Designing a nanobody against ketosteroid isomerase, one mutant at a time

The target is ketosteroid isomerase, a bacterial protein, and the binder is a nanobody, with residues numbered sequentially along each chain as shown.

Target, ketosteroid isomerase: MPIREDQVRNIFAALSSGQPEKFFEHVADNVNWLVLGTHPLAGEYKSKREFREATFAKLTPLFPNGLRLYTREVLVAGDRAAVELYANATAKSGLRFNNEYCWICRFAAGRIVDVRAYLDSALVQKLIDSSNQ
Starting design, nanobody: EVQLQASGGGFVQPGGSLRLSCAASGAIFSEAEIGWFRQAPGKEREFVSAISYGPSYTHYYADSVKGRFTISRDNSKNTVYLQMNSLRAEDTATYYCAWEVLRPGGGTTTYWGQGTQVTVSS

Modelled complex:
């Protein structure tokens, strides 16, 4: 089935509405997820479980009012989509976490199977540093 | 082996309704994205509707059929339905169901059913 912009926006709307479990229903169990940058969460994660444990599980406790990712733009080409996202949250440390992202996603059978995640590395580093105080 | 059986086509007047069915055998139905496509003579096959895998079971429609067609699935019967209301002459086509799954090796497999003819005419 062809990848459509409305399909991609619907999948990512779960992150905007604070329903990450619904988002991850659309991620393959054996997804390859490359988090780019030189920050402590960077790495290549070889499964949905590994990615969630290394990232979402560590970030969630830092945001008492939740961390939502909002969609800016979606560009679709073939089996790939470039998804621009942003955060607008305040960490429990008081840090304003207005991060910006571009996730290059590949789809197969309606599931995300590969992601290269670009983001503001400096802001993620600040978040981690502020939470270790 | 996966086999898809599409049925429910027929001849109908404009404004009428039909319900298409697509039953699958042999494979894990609940993990598949399932869709309907149609092809009119001399035209390329076009997307009509799809329903995602669970537990969300998200429904997708081509703009030309939104508000008139409804897709649904019954996992206990390995069957997808397309309820087509307010049919128009331009809906005349052969309708195909398709079932798409991830392979263990990382690629996809798409299974196509035999088509069922829908003819909308006065």
């Amino acid at each position: 089935m062809p990848i459509r912009e409305d399909q991609v926006r619907n999948i990512f709307a779960a992150l905007s509405s604070g329903q990450p479990e619904k988002f991850f229903e659309h991620v393959a169990d054996n997804v390859n997820w490359l988090v780019l940058g030189t920050h402590p969460l960077a790495g290549e994660y070889k499964s949905k479980r590994e990615f969630r444990e290394a990232t979402f599980a560590k970030l969630t406790p830092l945001f008492p009012n939740g961390l939502r990712l909002y969609t800016r733009e979606v560009l679709v080409a073939g089996d790939r989509a470039a998804v621009e996202l942003y955060a607008n949250a305040t960490a429990k440390s008081g840090l304003r976490f207005n991060n910006e992202y571009c996730w290059i996603c590949r789809f197969a059978a309606g599931r995300i199977v590969d992601v290269r995640a670009y983001l503001d590395s400096a802001l993620v580093q600040k978040l981690i540093d502020s939470s270790n105080q | 082996e996966v086999q898809l059986q599409a049925s429910g086509g027929g001849f109908v007047q404009p404004g009428g309704s039909l319900r298409l069915s697509c039953a699958a055998s042999g494979a894990i139905f609940s993990e598949a994205e399932i869709g309907w496509f149609r092809q009119a003579p001399g035209k390329e096959r076009e997307f009509v509707s799809a329903i995602s895998y669970g537990p969300s079971y998200t429904h997708y429609y081509a703009d030309s059929v939104k508000g008139r067609f409804t897709i649904s699935r019954d996992n206990s019967k390995n069957t997808v339905y397309l309820q087509m209301n307010s049919l128009r002459a331009e809906d005349t086509a052969t309708y195909y169901c398709a079932w798409e799954v991830l392979r263990p090796g990382g690629g996809t497999t798409t299974y196509w059913g035999q088509g069922t003819q829908v003819t909308v005419s006065s």

Structures and outcomes alike are computed, not measured: each binding label rests on how a predicted interface is judged, and whether any of these designs really binds is unknown.

The first mutant carries Leu102Ile in CDR3, the binder's third loop. In the starting design, Leu102 lies against the target's Ala108, Arg111 and Val113. Predicted affinity for the target after Leu102Ile: reduced. The model gives no reliable placement for this mutant, so its new contacts cannot be read. Leucine and isoleucine are equally greasy and equal in size, so the difference probably lies in shape, since isoleucine branches closer to the backbone. The working design keeps Leu102.

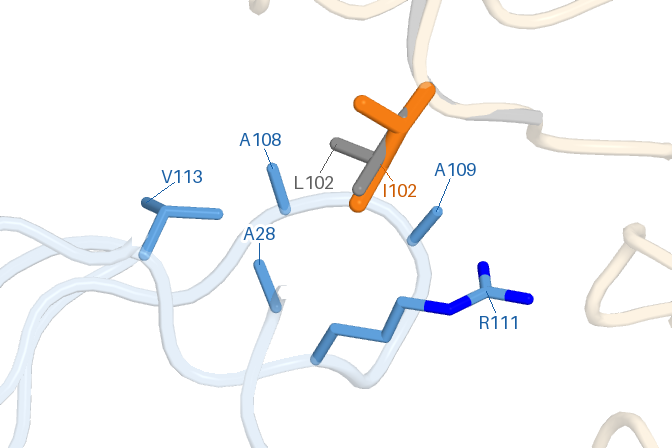
Leu102Ile beside the target's Ala108, Arg111 and Val113, with the old side chain gray, the new one orange and the target's residues blue. Here and below, any dashes link polar atoms that lie close in one sampled model; the text goes by what most predictions agree on, which may be fewer bonds.

The next mutant combines three mutations: Ile34Val in CDR1, and Ser56Gly and Thr58Val in CDR2. Ile34 only grazes the target's Met1, Ser56 hydrogen-bonds to Glu25, and Thr58 sits at the edge of Asn10 and His26. Together, the three mutations are predicted to make binding weaker. Again the model offers no placement to trust. The set removes two polar side chains from a polar stretch of the target, which may contribute, but no single mutation can be blamed. None is carried forward.

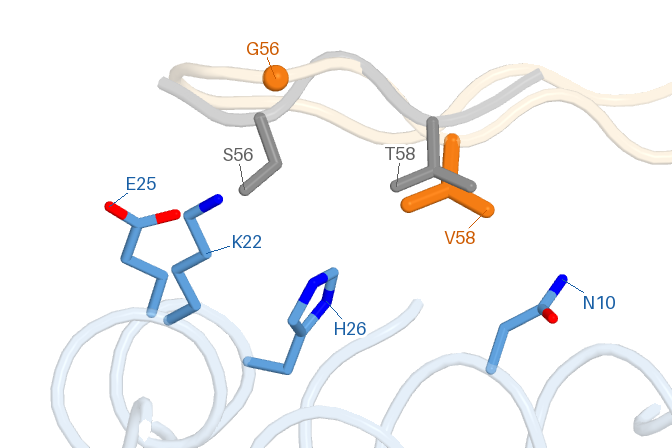
Thr58Val and Ser56Gly, with the target's Asn10, Glu25 and His26 among the residues drawn.

Glu31Asp, in CDR1, comes next. Glu31 meets the target's Arg111 through a hydrogen bond from its own backbone, while its side chain makes no listed contact. Scored Glu31Asp. Predicted verdict: gain. The side chain of Asp31 now forms a salt bridge with Arg111, and the neighboring Glu33 adds a hydrogen bond to the backbone of Gly110. Both acids carry a negative charge that suits arginine, so the shorter side chain presumably places that charge better here. The working design now carries Asp31.

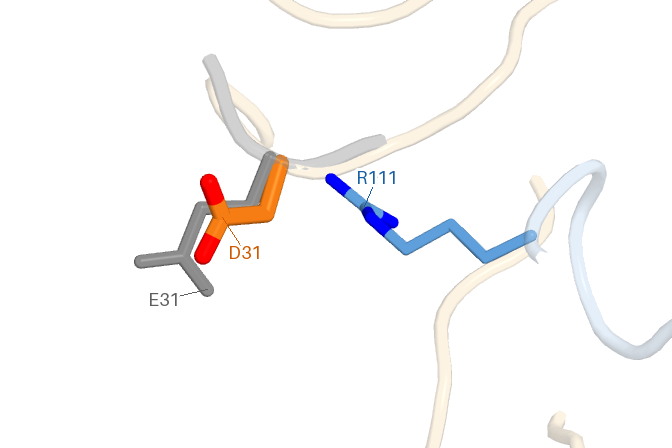
Glu31Asp and the target's Arg111.

The next mutant places a large aromatic residue in CDR2, by Gly54Tyr. Gly54 has no lasting contact with the target. Predicted affinity for the target after Gly54Tyr: reduced. Tyr54 reaches Arg111, but the whole binder shifts. Phe47 trades Arg4 for Pro2, Pro55 gains His26, and the backbone of Pro104 hydrogen-bonds to Asn30. In exchange, Glu33 loses its hydrogen bond to Gln7 and Tyr53 loses the one to His26. Glycine has no side chain, so the added bulk likely forces the shift, and in this background the trade appears unfavorable. Gly54 stays.

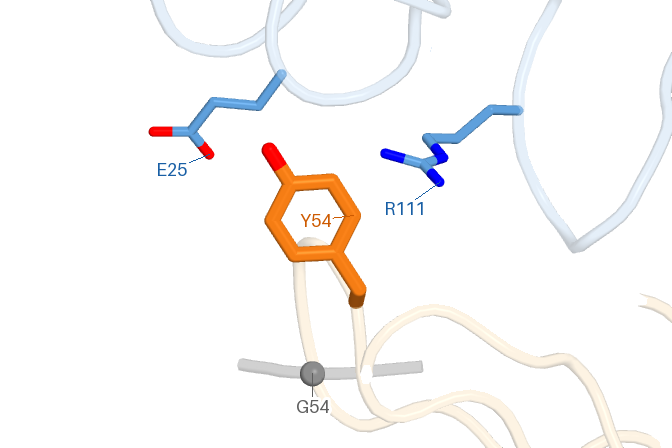
Gly54Tyr with the target's Glu25 and Arg111, the old binder laid onto the new pose.

Glu33Ile returns to CDR1. In the working design, Glu33 touches Met1 and hydrogen-bonds to both the side chain of Gln7 and the backbone of Gly110. Glu33Ile is predicted to make binding much weaker. The new pose is too uncertain to interpret. Isoleucine can still offer a greasy surface to Met1, but it cannot form either hydrogen bond, which is the likeliest cost in this background. Glu33 stays.

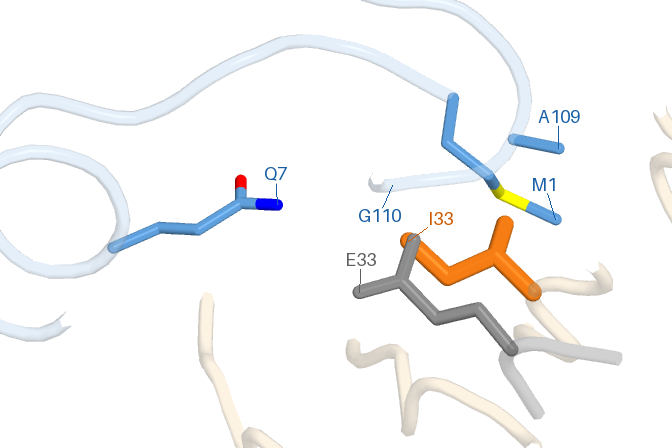
Glu33Ile among the target's Met1, Gln7, Ala109 and Gly110.

Another triple mutant follows: Ile28Thr in CDR1, Tyr53Leu in CDR2 and Thr110Ile in CDR3. Ile28 makes no lasting contact and Thr110 only brushes Met1. Tyr53 is much busier, touching His26, Gly110 and Arg111 while hydrogen-bonding to His26 and to the backbone of Gly110. Scored Ile28Thr, Tyr53Leu and Thr110Ile together. Predicted verdict: a large loss. No dependable pose emerges. Leucine lacks the hydroxyl and the aromatic ring of tyrosine, so Tyr53Leu is a natural suspect, though the mutant does not isolate it. All three original residues remain.

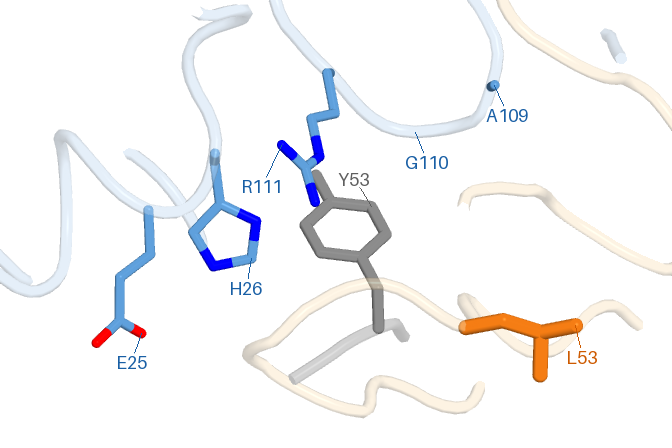
Tyr53Leu facing the target's His26, Gly110 and Arg111, with Glu25 and Ala109 also drawn.

Pro55His changes a CDR2 residue that rests against the target's Glu25. Predicted affinity for the target after Pro55His: reduced. His55 keeps only a marginal contact with Glu25. Elsewhere, Lys66 gains a salt bridge with Asp6, Phe47 reaches Pro2, and the backbone of Pro104 bonds to Asn30. Glu33 loses its hydrogen bond to the backbone of Gly110, and Glu100 loses its packing against Met1. With contacts gained as well as lost, the list does not clearly explain the result. Pro55 stays.

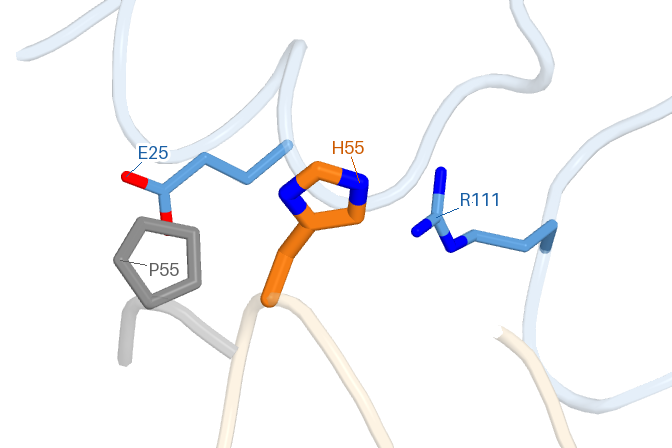
Pro55His near the target's Glu25 and Arg111.

The next mutant tests Glu33Asn, at the same CDR1 position as before, where Glu33 still touches Met1 and hydrogen-bonds to Gln7 and the backbone of Gly110. Glu33Asn is predicted to make binding much weaker. Once more the model cannot place the mutant with any confidence. Asparagine is polar and can hydrogen-bond, so polarity alone does not seem to be enough; it is also shorter than glutamate and uncharged, and either difference could matter. The working design keeps Glu33.

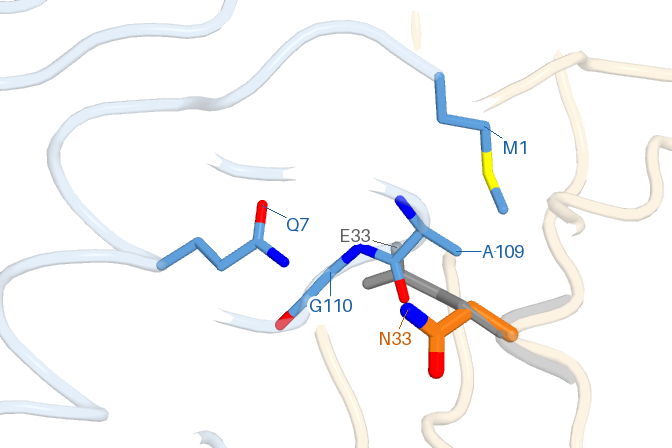
Glu33Asn among the target's Met1, Gln7, Ala109 and Gly110, laid onto the earlier design's pose.

Ser52Tyr adds a tyrosine to CDR2, where Ser52 has no lasting contact. Scored Ser52Tyr. Predicted verdict: loss. Tyr52 is well occupied: it hydrogen-bonds to Arg111 and to the backbone of Glu25, and lies against His26, Gly110 and Arg111. Yet Tyr53 loses its contact and hydrogen bond with His26, and also its hydrogen bond to the backbone of Gly110. The new ring probably crowds the old one out, replacing good contacts rather than adding to them. Ser52 stays.

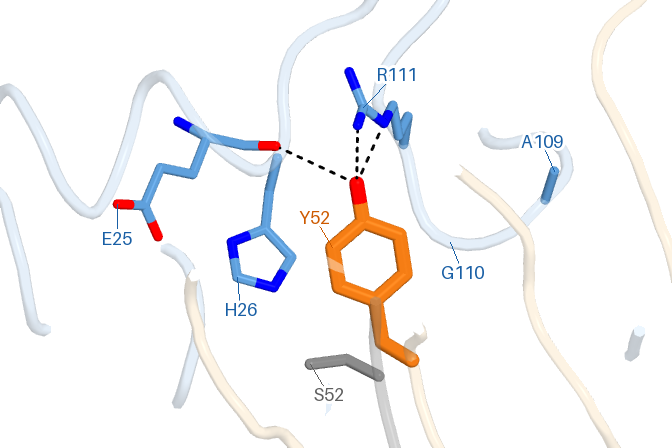
Ser52Tyr with the target's Glu25, His26, Gly110 and Arg111.

In CDR3, Val101Tyr replaces a residue that just brushes the target's Ala109. Predicted affinity for the target after Val101Tyr: improved. Tyr101 also does no more than brush Ala109, and no other contact changes. The contacts therefore do not explain the gain. The working design now carries Tyr101 along with Asp31.

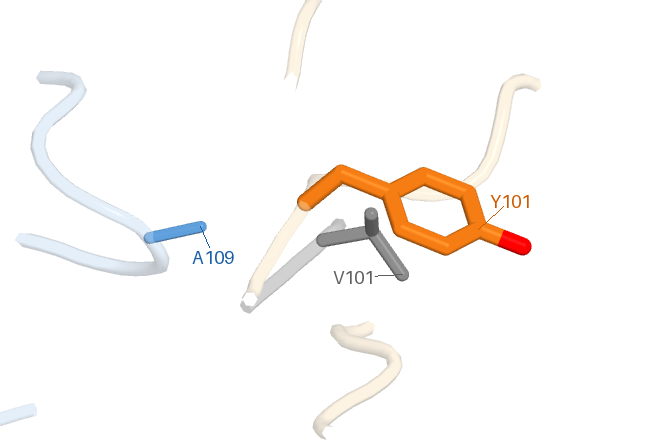
Val101Tyr beside the target's Ala109.

Ser56Gly, previously seen within a triple mutant, is now tested alone. Ser56, in CDR2, hydrogen-bonds to Glu25. Ser56Gly is predicted to make binding much weaker. Gly56 has no lasting contact with the target. Tyr53 loses its hydrogen bonds to His26 and the backbone of Gly110, and Glu33 loses its bond to Gln7, while Glu33 gains contact with Ala109 and Phe47 with Pro2. Glycine has no side chain to bond with Glu25, and that loss probably contributes in this background. Ser56 stays.

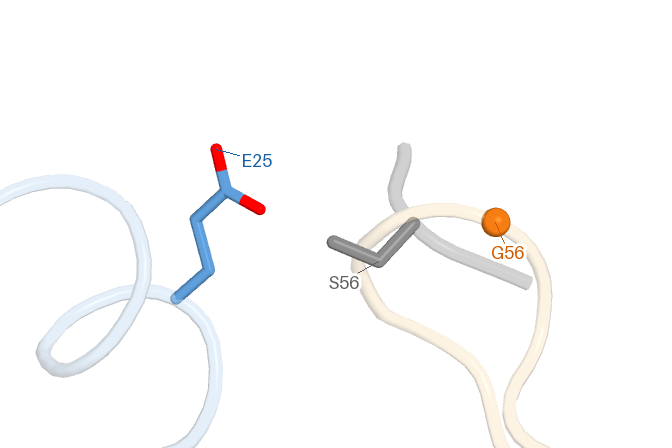
Ser56Gly and the target's Glu25.

Gly54Tyr is tested again, now with Tyr101 present. Gly54 still makes no lasting contact. Scored Gly54Tyr. Predicted verdict: a large loss. Tyr54 again lies against Arg111, and again the pose shifts. Glu33 loses Gln7, Tyr53 loses its hydrogen bond to His26, and Phe47 swaps Arg4 for Pro2; Glu33 gains Ala109 and Pro55 gains His26. As before, the likely problem is bulk that displaces its neighbors. Gly54 stays.

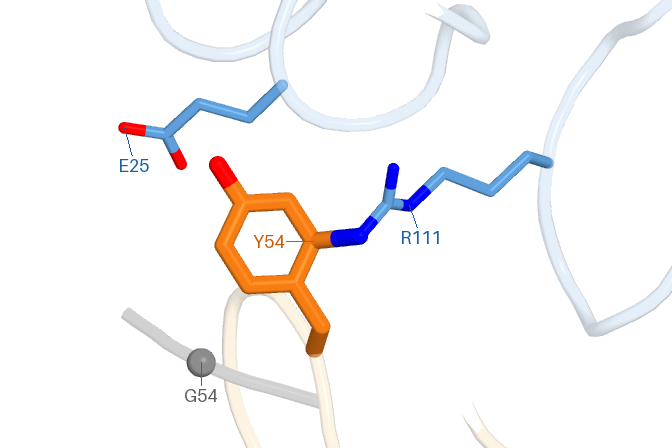
Gly54Tyr, in the design with Tyr101, near the target's Glu25 and Arg111.

Pro55Asp revisits the proline that rests on Glu25. Predicted affinity for the target after Pro55Asp: reduced. Asp55 makes no lasting contact, and Ser56 loses its hydrogen bond to Glu25, although Phe47 gains Pro2. Two negative charges repel, so an aspartate facing a glutamate is a plausible cause. Pro55 stays.

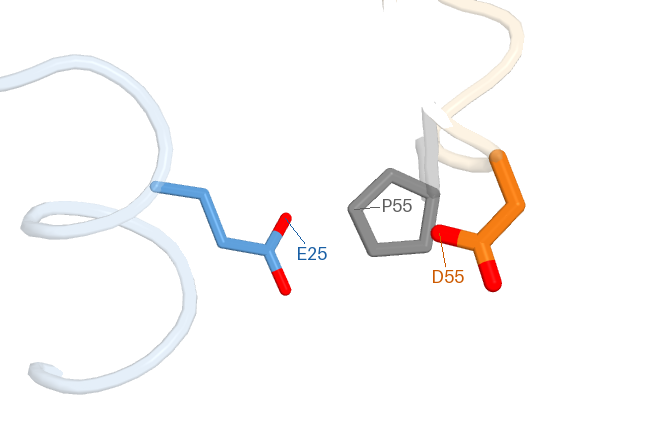
Pro55Asp and the target's Glu25.

Pro55Val puts a small greasy residue in the same place against Glu25. Pro55Val is predicted to make binding much weaker. Val55 loses the contact with Glu25, and Tyr60 loses its contact with Asn10. Valine has no charge, so repulsion cannot be the cause here; perhaps the rigid shape of proline is what suits this spot. Pro55 stays.

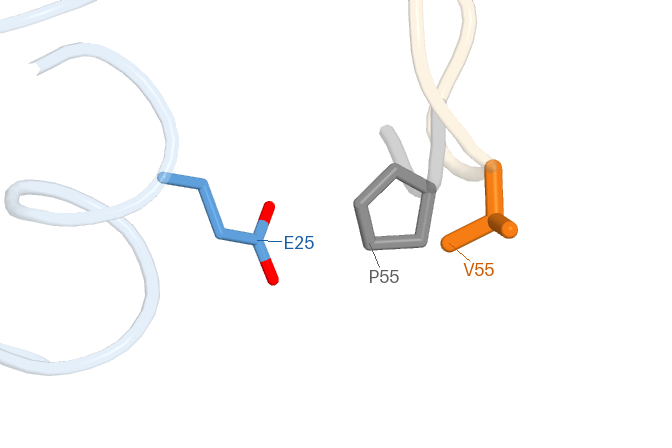
Pro55Val and the target's Glu25.

A further triple mutant joins Pro55Lys in CDR2 with Tyr101His and Leu102Ser in CDR3. Pro55 rests on Glu25, Tyr101 brushes Ala109, and Leu102 covers Ala108, Arg111 and Val113. Scored Pro55Lys, Tyr101His and Leu102Ser together. Predicted verdict: a large loss. The pose is not reliable enough to read. Serine is small and polar where leucine fills a greasy surface, which may well hurt, but the three effects cannot be separated. None is carried forward.

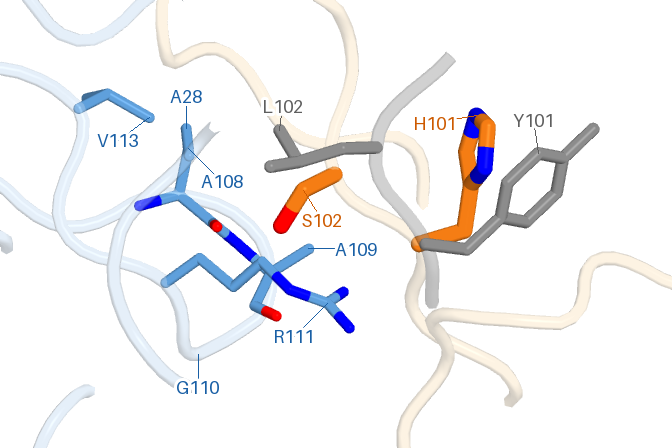
Leu102Ser and Tyr101His with the target's Ala108, Ala109, Arg111 and Val113, laid onto the earlier design's pose.

Gly106Asn gives a side chain to a CDR3 glycine that has no lasting contact. Predicted affinity for the target after Gly106Asn: improved. Asn106 hydrogen-bonds to the target's Asn30 and lies against Val113. Asp31 loses its salt bridge with Arg111, and Leu102 its contact with Val113, so the gain comes at a price. Asparagine pairs readily with asparagine, which probably helps. The working design now carries Asp31, Tyr101 and Asn106.

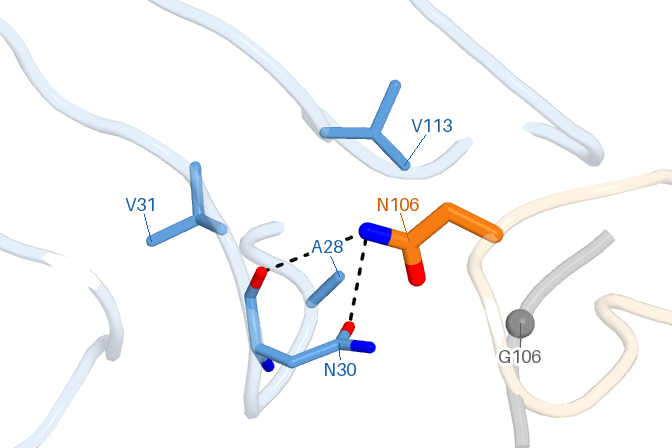
Gly106Asn among the target's Asn30, Val31 and Val113.

The next mutant brings together Glu33Ile, Gly54Tyr and Ser56Gly. Glu33 touches Met1 and hydrogen-bonds to Gln7, Gly54 is idle, and Ser56 hydrogen-bonds to Glu25. Together, the three mutations are predicted to make binding stronger. Ile33 lies against Met1 and Ala109. Tyr54 touches His26, Gly110 and Arg111 and hydrogen-bonds to His26 and the backbone of Gly110, contacts that Tyr53 makes in the starting design. Gly56 only skims Glu25 and His26. The Asp31 salt bridge with Arg111 returns. Each mutation is predicted to hurt alone in an earlier background, so the benefit seems to depend on the combination, on Asn106, or on both. All three are carried forward.

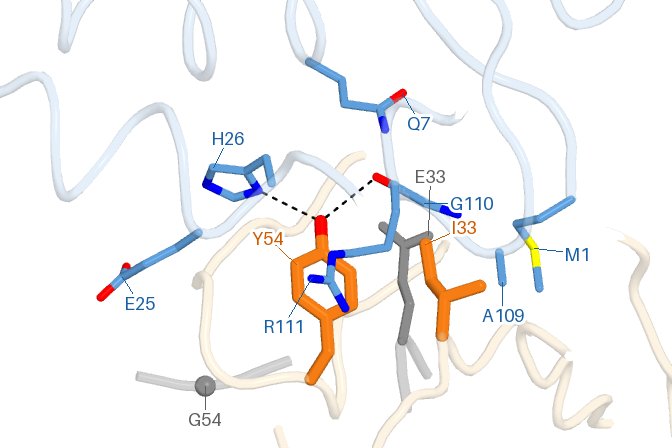
Glu33Ile and Gly54Tyr with the target's Met1, His26, Ala109, Gly110 and Arg111 among the residues drawn.

This last mutant is the overall best, and is predicted to bind far better than the starting design. It carries Glu31Asp, Glu33Ile, Gly54Tyr, Ser56Gly, Val101Tyr and Gly106Asn.

Final design: EVQLQASGGGFVQPGGSLRLSCAASGAIFSDAIIGWFRQAPGKEREFVSAISYYPGYTHYYADSVKGRFTISRDNSKNTVYLQMNSLRAEDTATYYCAWEYLRPGNGTTTYWGQGTQVTVSS

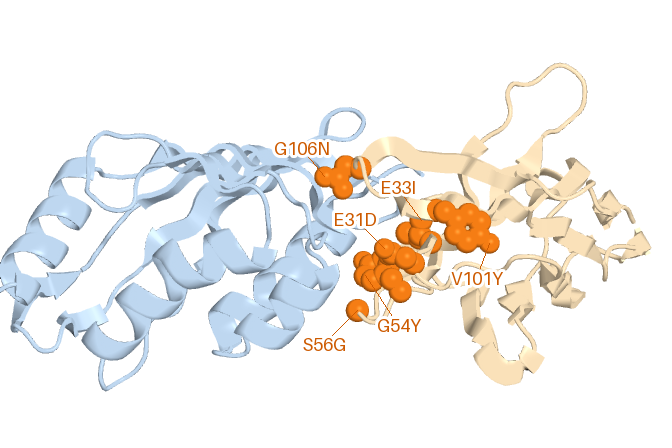
The whole final complex, target pale blue and binder pale orange, with the side chains that differ from the start as orange spheres.

The predictions favor a binder that matches several distinct surfaces of this target. Around Met1 and Pro2 they favor greasy side chains: Phe37, Phe47 and, in the final combination, Ile33. Against Ala108, Arg111 and Val113 they favor Leu102; isoleucine loses there, and serine loses within a triple mutant. Arg111 suits a short acid at position 31, and Asn30 suits an asparagine at position 106. In the final model, Asp63 and Lys66 also pair with the target's Arg4 and Asp6, although neither position is tested.

His26, Gly110 and Arg111 favor one well-seated tyrosine. It can come from position 53 or, with Ile33 and Gly56 alongside, from position 54; a tyrosine at 52 is predicted to disrupt the one at 53. Near Glu25 they favor keeping Pro55, since histidine, aspartate and valine each lose, and lysine loses in company. Tyr101 is favored too, for reasons the contacts do not show. What to avoid is bulk that displaces an established tyrosine, a negative charge facing Glu25, and judging positions 33, 54 and 56 one at a time, because their predicted effects change with their surroundings.